# Substitutions in a minibinder against a PadR domain protein

A helical tyrosine, with a proline and a glycine about one turn before it, marks the site studied on the transcription regulator PadR N-terminal domain-containing protein from Actinomycetota. All structures and effects on binding were predicted computationally, and none was measured.

Target sequence: MPGFGPRRDGGRRARRGDVRTAALLLIAEEPRNGYQIIQELEQRTDGRWKPSPGAIYPALAQLEDEGLIQSSETANGKAFEITDAGRTEAEVAGQRPAPWENEGDQDDPQHDLRRRFGQLGQAIMAVAGTGNTELMAKAAEEVDGLKRRIYQILAES

Starting binder: SFLEGMSEEELLEYYKKRAIELIKLMAEEMKEVMKESGYSDKEIKMQEEMVERTLEQVENSESVDDVLFYLVDFLAWYEYIVLRR

In the starting model, that tyrosine, target Y57, met M46 from binder helix 2 and W77 and Y80 from helix 3. Target P53 lay against binder M50 and W77, and target G54 against binder D73 and A76. Binder D73 also hydrogen-bonded to target S52, while binder D66 and R84 formed salt bridges. Each step was made from, and compared with, the best design so far, called the reference.

## 1. M50R and A76L

Substituting M50R and A76L sharply decreased predicted affinity. Binder M50 had rested on target P53 and binder A76 on target G54, but the variant could not be placed reliably. A charge beside the nonpolar proline or crowding at the glycine may have been responsible.

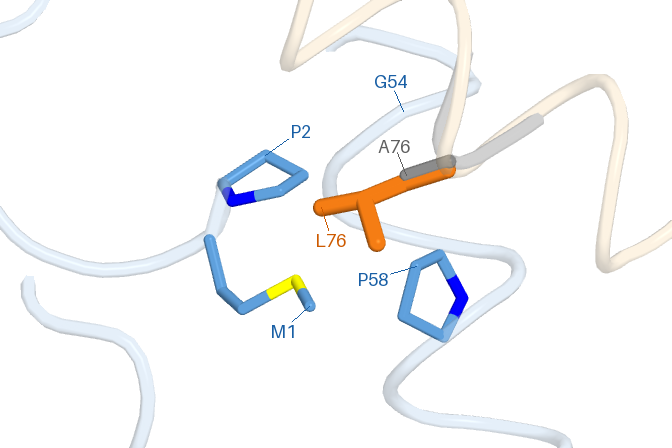
A76L overlaid on the earlier pose near target G54 and P58, with the old side chain gray, the new one orange and target residues blue. In every panel, a dashed line is a polar contact in that particular model; the text goes by what most predictions agree on, which may be fewer bonds.

## 2. D73G

D73G alone caused a large decrease in predicted affinity. The aspartate had hydrogen-bonded to target S52 and touched target G54, and without it no dependable binding mode emerged. Glycine cannot supply that side-chain bond and may also have loosened helix 3.

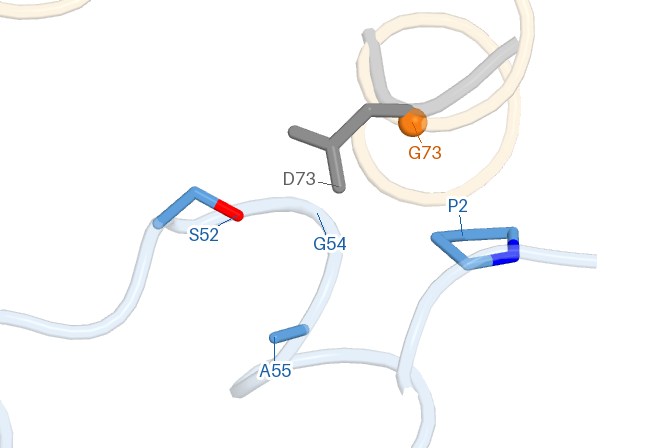
D73G overlaid on the earlier pose, beside target S52, G54 and A55.

## 3. Q57D, D73T and Y80I

With Q57D, D73T and Y80I, predicted affinity fell steeply. Binder Q57 had only grazed target R8, whereas D73 had bonded to target S52 and Y80 had covered target Y57 and A61. The variant's position was uncertain. Threonine and isoleucine branch near the backbone and may have suited both helix 3 and these contacts poorly.

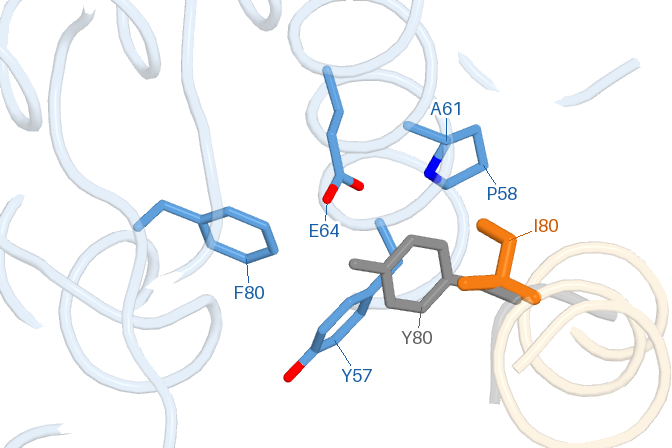
Y80I superposed on the earlier pose, near target Y57, P58 and A61.

## 4. K42W, E43M and R84A

The combination of K42W, E43M and R84A greatly decreased predicted affinity. Binder K42 and E43 had contacted target Y35 and N33, respectively, and binder R84 had paired with target E64 and D65. No credible complex was obtained. Alanine cannot form those salt bridges, although its share of the loss was not isolated.

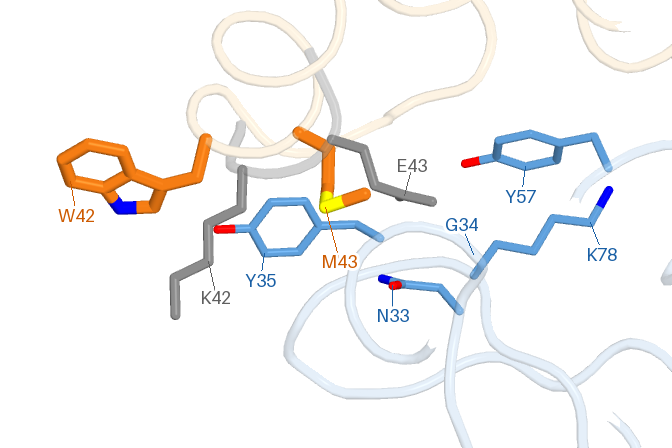
E43M and K42W overlaid on the earlier pose, near target N33, Y35 and Y57.

## 5. W77F

W77F increased predicted affinity, and the variant became the reference. The smaller ring on helix 3 kept the packing against target P53 and Y57. Binder E43 gained a hydrogen bond to target Y57, and binder M46 reached target I38 and P53. A like-charge approach between binder R53 and target K50 disappeared, as did binder D73's contact with target G54. Phenylalanine plausibly let helix 2 settle more favorably.

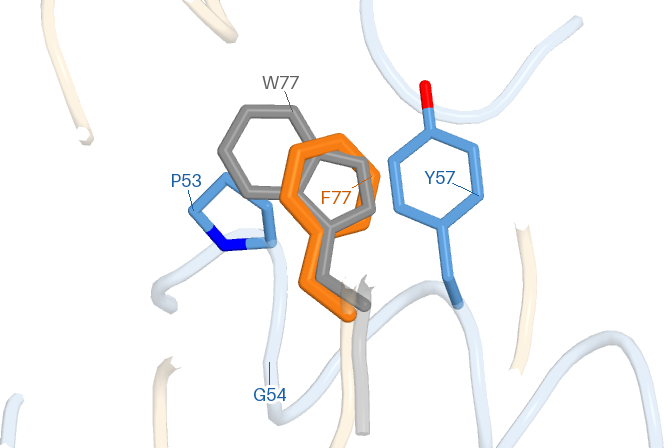
W77F with target P53, G54 and Y57.

## 6. Q47A and V51A

After Q47A and V51A, predicted affinity increased, and both substitutions were carried forward. Neither helix 2 position touched the target consistently before or after, so the contacts did not explain the gain. Alanine's preference for helices may have contributed.

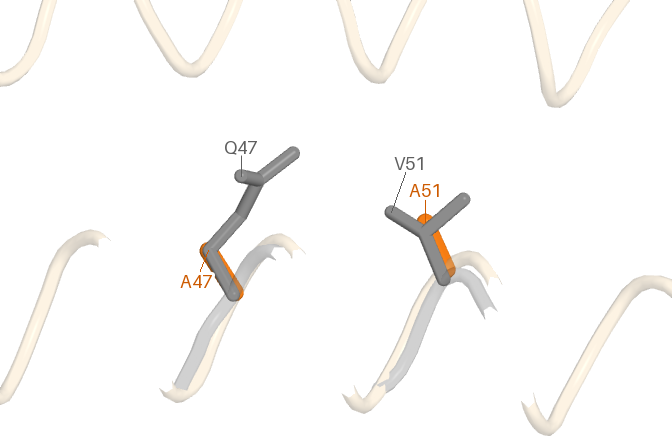
Q47A and V51A, with no target residue close enough to be drawn.

## 7. K42E, E52K and F69Y

Together, K42E, E52K and F69Y raised predicted affinity and entered the reference. Binder position 42 stayed against target Y35 despite its reversed charge, and binder position 52 still had no lasting partner. On helix 3, F69 had lain on target F4 in the reference, whereas Y69 lay on target R8. Tyrosine can pair well with arginine, but the charge reversals could equally have helped.

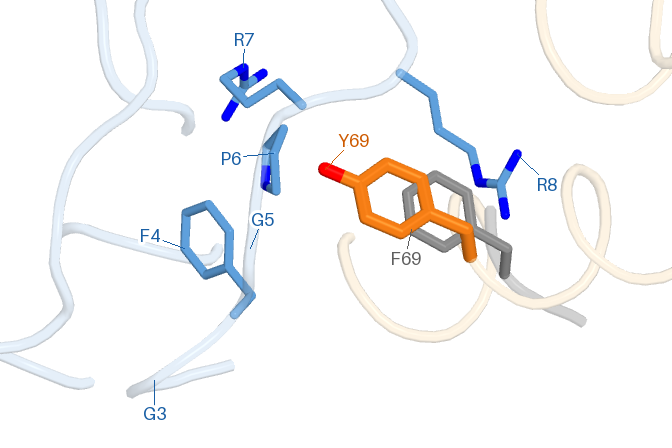
F69Y beside the target stretch from G3 to R8.

## 8. D66N, A76I and Y80E

D66N, A76I and Y80E produced a large decrease in predicted affinity. Binder position 66 exchanged a salt bridge to target R8 for a glancing contact with target P6. Binder I76 remained on target G54, while E80 met target Y57 and P58 instead of Y57 and A61. The binder shifted, and its R84 lost contact with target A61 and E64. Lost charge pairing and an acid on a largely nonpolar patch were both plausible causes.

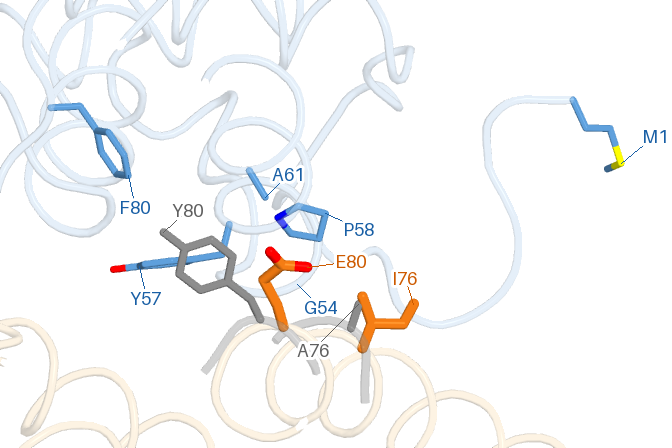
Y80E and A76I with target G54, Y57, P58 and A61.

## 9. E43F

The single substitution E43F lowered predicted affinity substantially. Binder E43 had leaned on target N33 and hydrogen-bonded to target Y57, and the variant had no trustworthy placement. A rigid phenyl ring cannot replace that bond and probably fitted this polar spot badly.

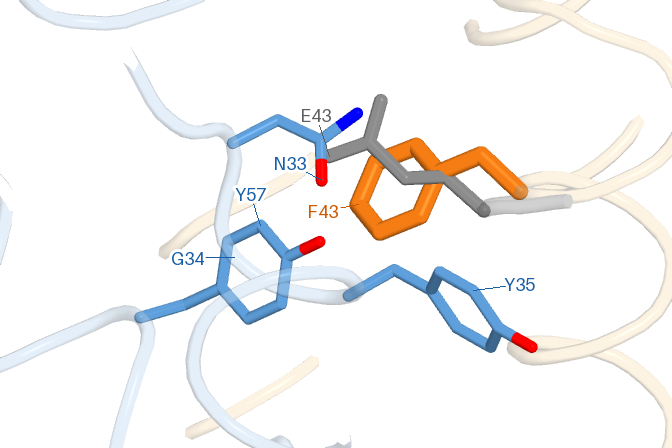
E43F superposed on the earlier pose, near target N33, Y35 and Y57.

## 10. E42Q, Y70I and F77D

When E42Q, Y70I and F77D were introduced, predicted affinity dropped sharply. In the reference, binder E42 touched target Y35, binder Y70 had no persistent contact, and binder F77 covered target P53 and Y57. The new complex was poorly defined. Placing a carboxylate against those rings seemed the likeliest cause, though it was not tested alone.

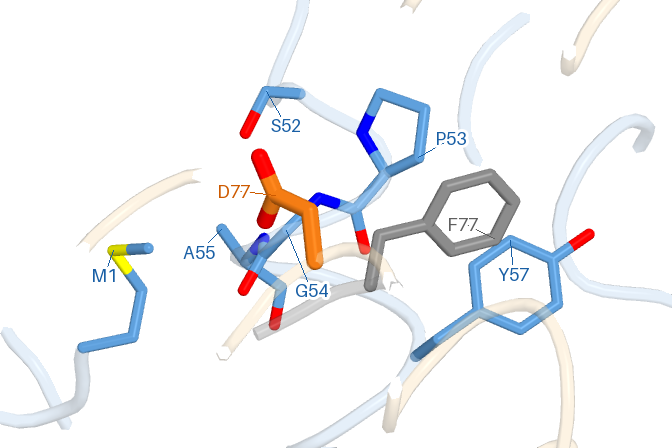
F77D overlaid on the earlier pose, beside target P53, G54 and Y57.

## 11. A76Y, Y80W and R84L

A76Y, Y80W and R84L left predicted affinity far below that of the reference. The original residues had run along target G54, Y57 and A61, ending in salt bridges to target E64 and D65. The variant's binding mode was unresolved. Larger rings may have crowded the target helix, and leucine offered no charge to its acids.

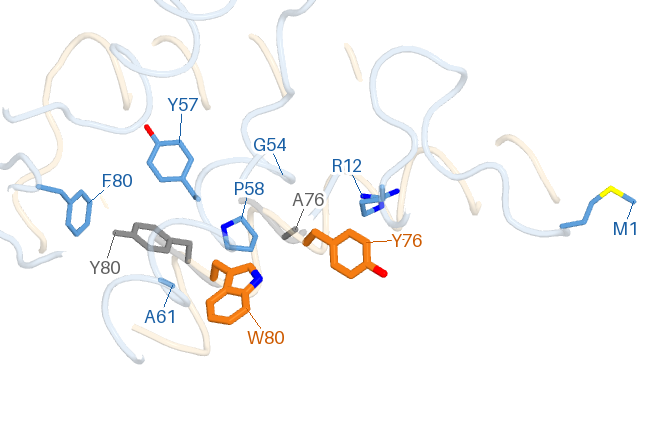
Y80W and A76Y with target G54, Y57, P58 and A61.

## 12. E43N, M50V and Y80P

Introducing E43N, M50V and Y80P strongly decreased predicted affinity. Binder E43 and Y80 had both engaged target Y57, and binder M50 had touched target P53. No reliable arrangement replaced these contacts. Asparagine and valine have shorter reach, while proline removed an aromatic face and probably distorted helix 3.

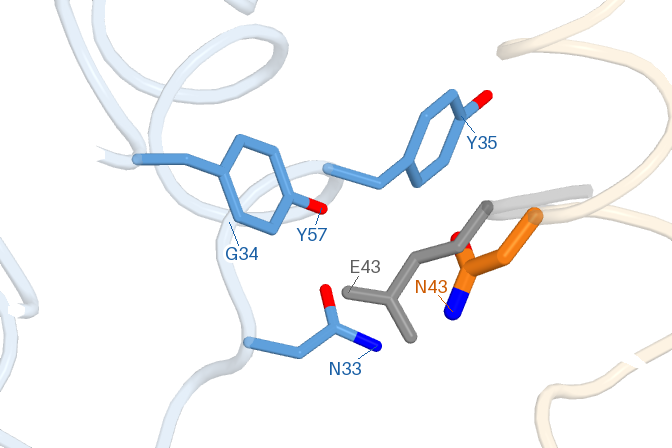
E43N overlaid on the earlier pose, near target N33, Y35 and Y57.

## 13. D73S and R84L

Pairing D73S with R84L brought a steep decrease in predicted affinity. Binder D73 had bonded to target S52, and binder R84, just beyond helix 3, to target E64 and D65. The variant could not be positioned with confidence. Serine may be too short to stand in for aspartate, but the missing arginine charge could also have mattered.

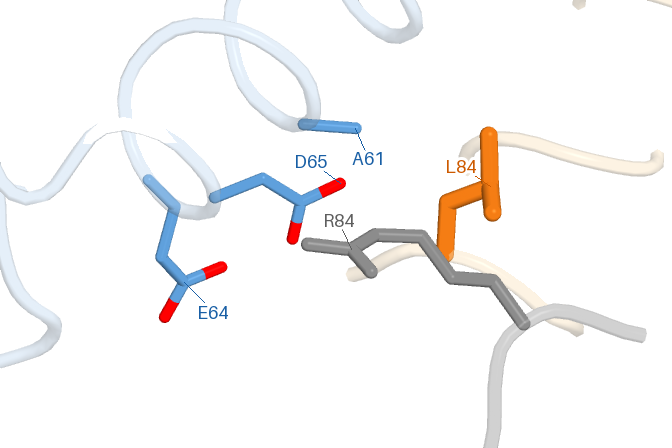
R84L superposed on the earlier pose, beside target A61, E64 and D65.

## 14. D73L

With D73L alone, predicted affinity decreased greatly. The aspartate had sat against target S52 and G54, and the leucine variant found no well-defined pose. Leucine favors helices, yet it fared like glycine in step 2. This pointed to loss of the carboxylate and its hydrogen bond to target S52 as the shared cause.

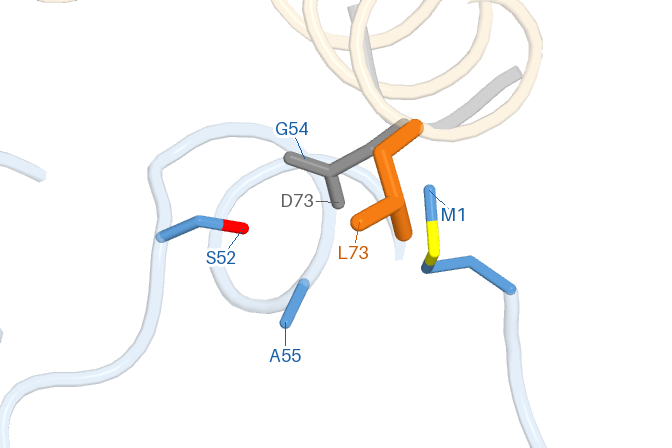
D73L overlaid on the earlier pose, near target S52, G54 and A55.

## 15. Y69Q, A76W and F77S

The helix 3 substitutions Y69Q, A76W and F77S led to a large fall in predicted affinity. Binder Y69 had contacted target R8, A76 target G54, and F77 target P53 and Y57. The variant's placement was doubtful. Serine probably left the target rings uncovered, and tryptophan may have been too bulky beside the glycine.

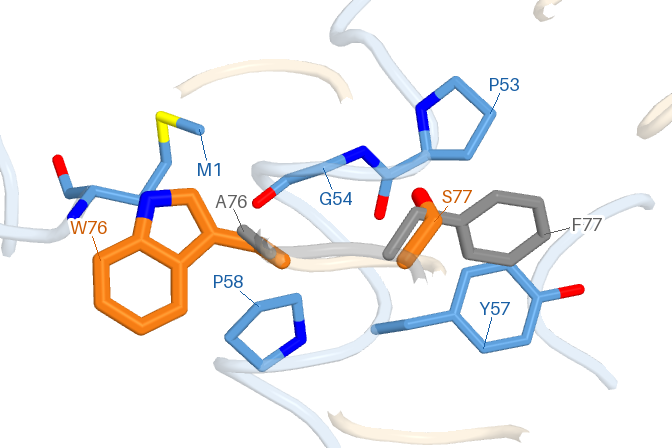
A76W and F77S superposed on the earlier pose, near target P53, G54 and Y57.

## 16. Y69D, V72F and L75K

Y69D, V72F and L75K increased predicted affinity and were all retained. The binder shifted, and its position 69 traded packing on target R8 for faint contacts with target P6, R8, Q119 and Q122. Binder F72 lay against target Q122, where valine had lacked a regular partner, and binder position 75 remained without one. The phenyl ring may have extended the interface from helix 3, although no variant isolated its effect.

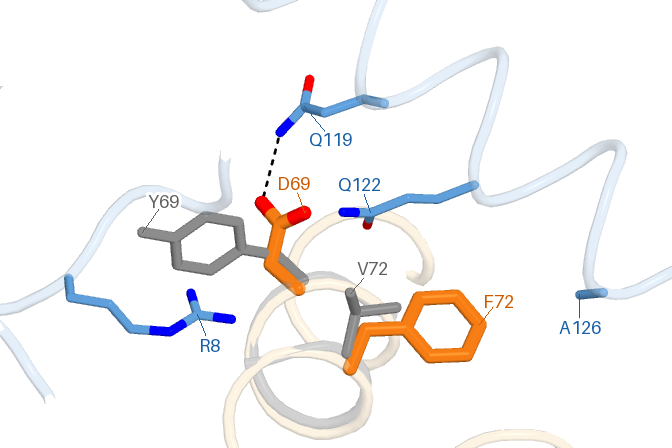
Y69D and V72F near target R8, Q119, Q122 and A126, with the old binder overlaid on the new pose.

## 17. S40V, E43L and D69E

Following S40V, E43L and D69E, predicted affinity decreased. Binder V40, in a loop, made firmer contact with target N76 than serine had, while binder E69 only brushed target Q122. Binder L43 touched target N33 and Y35 but lacked the hydrogen bond to target Y57, and binder M46 lost target I38. The added packing apparently did not make up for these losses.

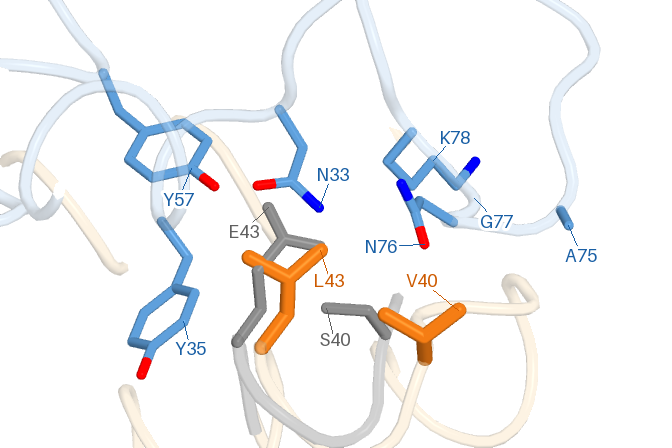
E43L and S40V with target N33, Y35, Y57 and N76.

## 18. E4S, L68Y and A76Q

E4S, L68Y and A76Q left predicted affinity essentially unchanged, and the reference was kept. Binder loop position 4 lost its salt bridge to target K138, and binder position 68 lost marginal contacts with target Q122 and A126. Binder Q76 rested on target G54 as alanine had. Unless opposing effects cancelled, the salt bridge was dispensable and position 76 could accept a longer, flexible side chain.

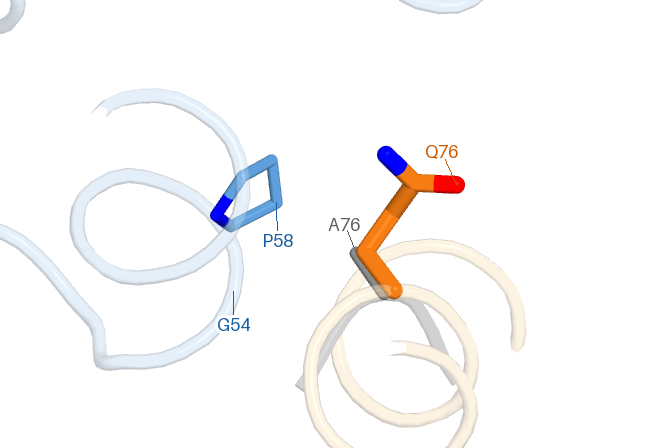
A76Q with target G54 and P58.

## The final design and what the target favors

The best design came from step 16, with predicted affinity far above that of the start. It carried K42E, Q47A, V51A, E52K, F69D (by way of tyrosine), V72F, L75K and W77F.

Final binder: SFLEGMSEEELLEYYKKRAIELIKLMAEEMKEVMKESGYSDEEIKMAEEMAKRTLEQVENSESVDDVLDYLFDFKAFYEYIVLRR

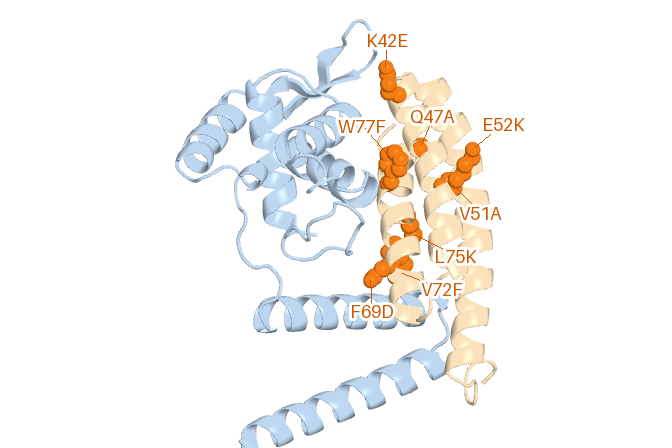
The whole final complex, with the target pale blue, the binder pale orange and side chains that differ from the start as orange spheres.

The predictions favored a nonpolar center, with binder M46, M50, F77 and Y80 covering the surface around target P53 and Y57. Phenylalanine was preferred to tryptophan at binder position 77, the only gain traced to a single substitution. Support for methionine at 50 and tyrosine at 80 came from combined substitutions, and M46 was never varied.

Around that center, the models favored specific polar partners, most clearly binder D73 for target S52 and binder E43 for target Y57. Every variant that replaced either lost predicted affinity. So did those replacing binder R84, the partner of target E64 and D65, though always alongside other changes. Phenylalanine at binder position 72, facing target Q122, and alanines at 47 and 51 accompanied gains.

The predictions argued against removing the charges at binder positions 43, 73 and 84, and, less directly, against charged, small polar or helix-breaking residues in the nonpolar center. At binder position 76, over target G54, alanine sufficed and glutamine appeared tolerated, whereas bulky hydrophobic residues occurred only in variants with much lower predicted affinity.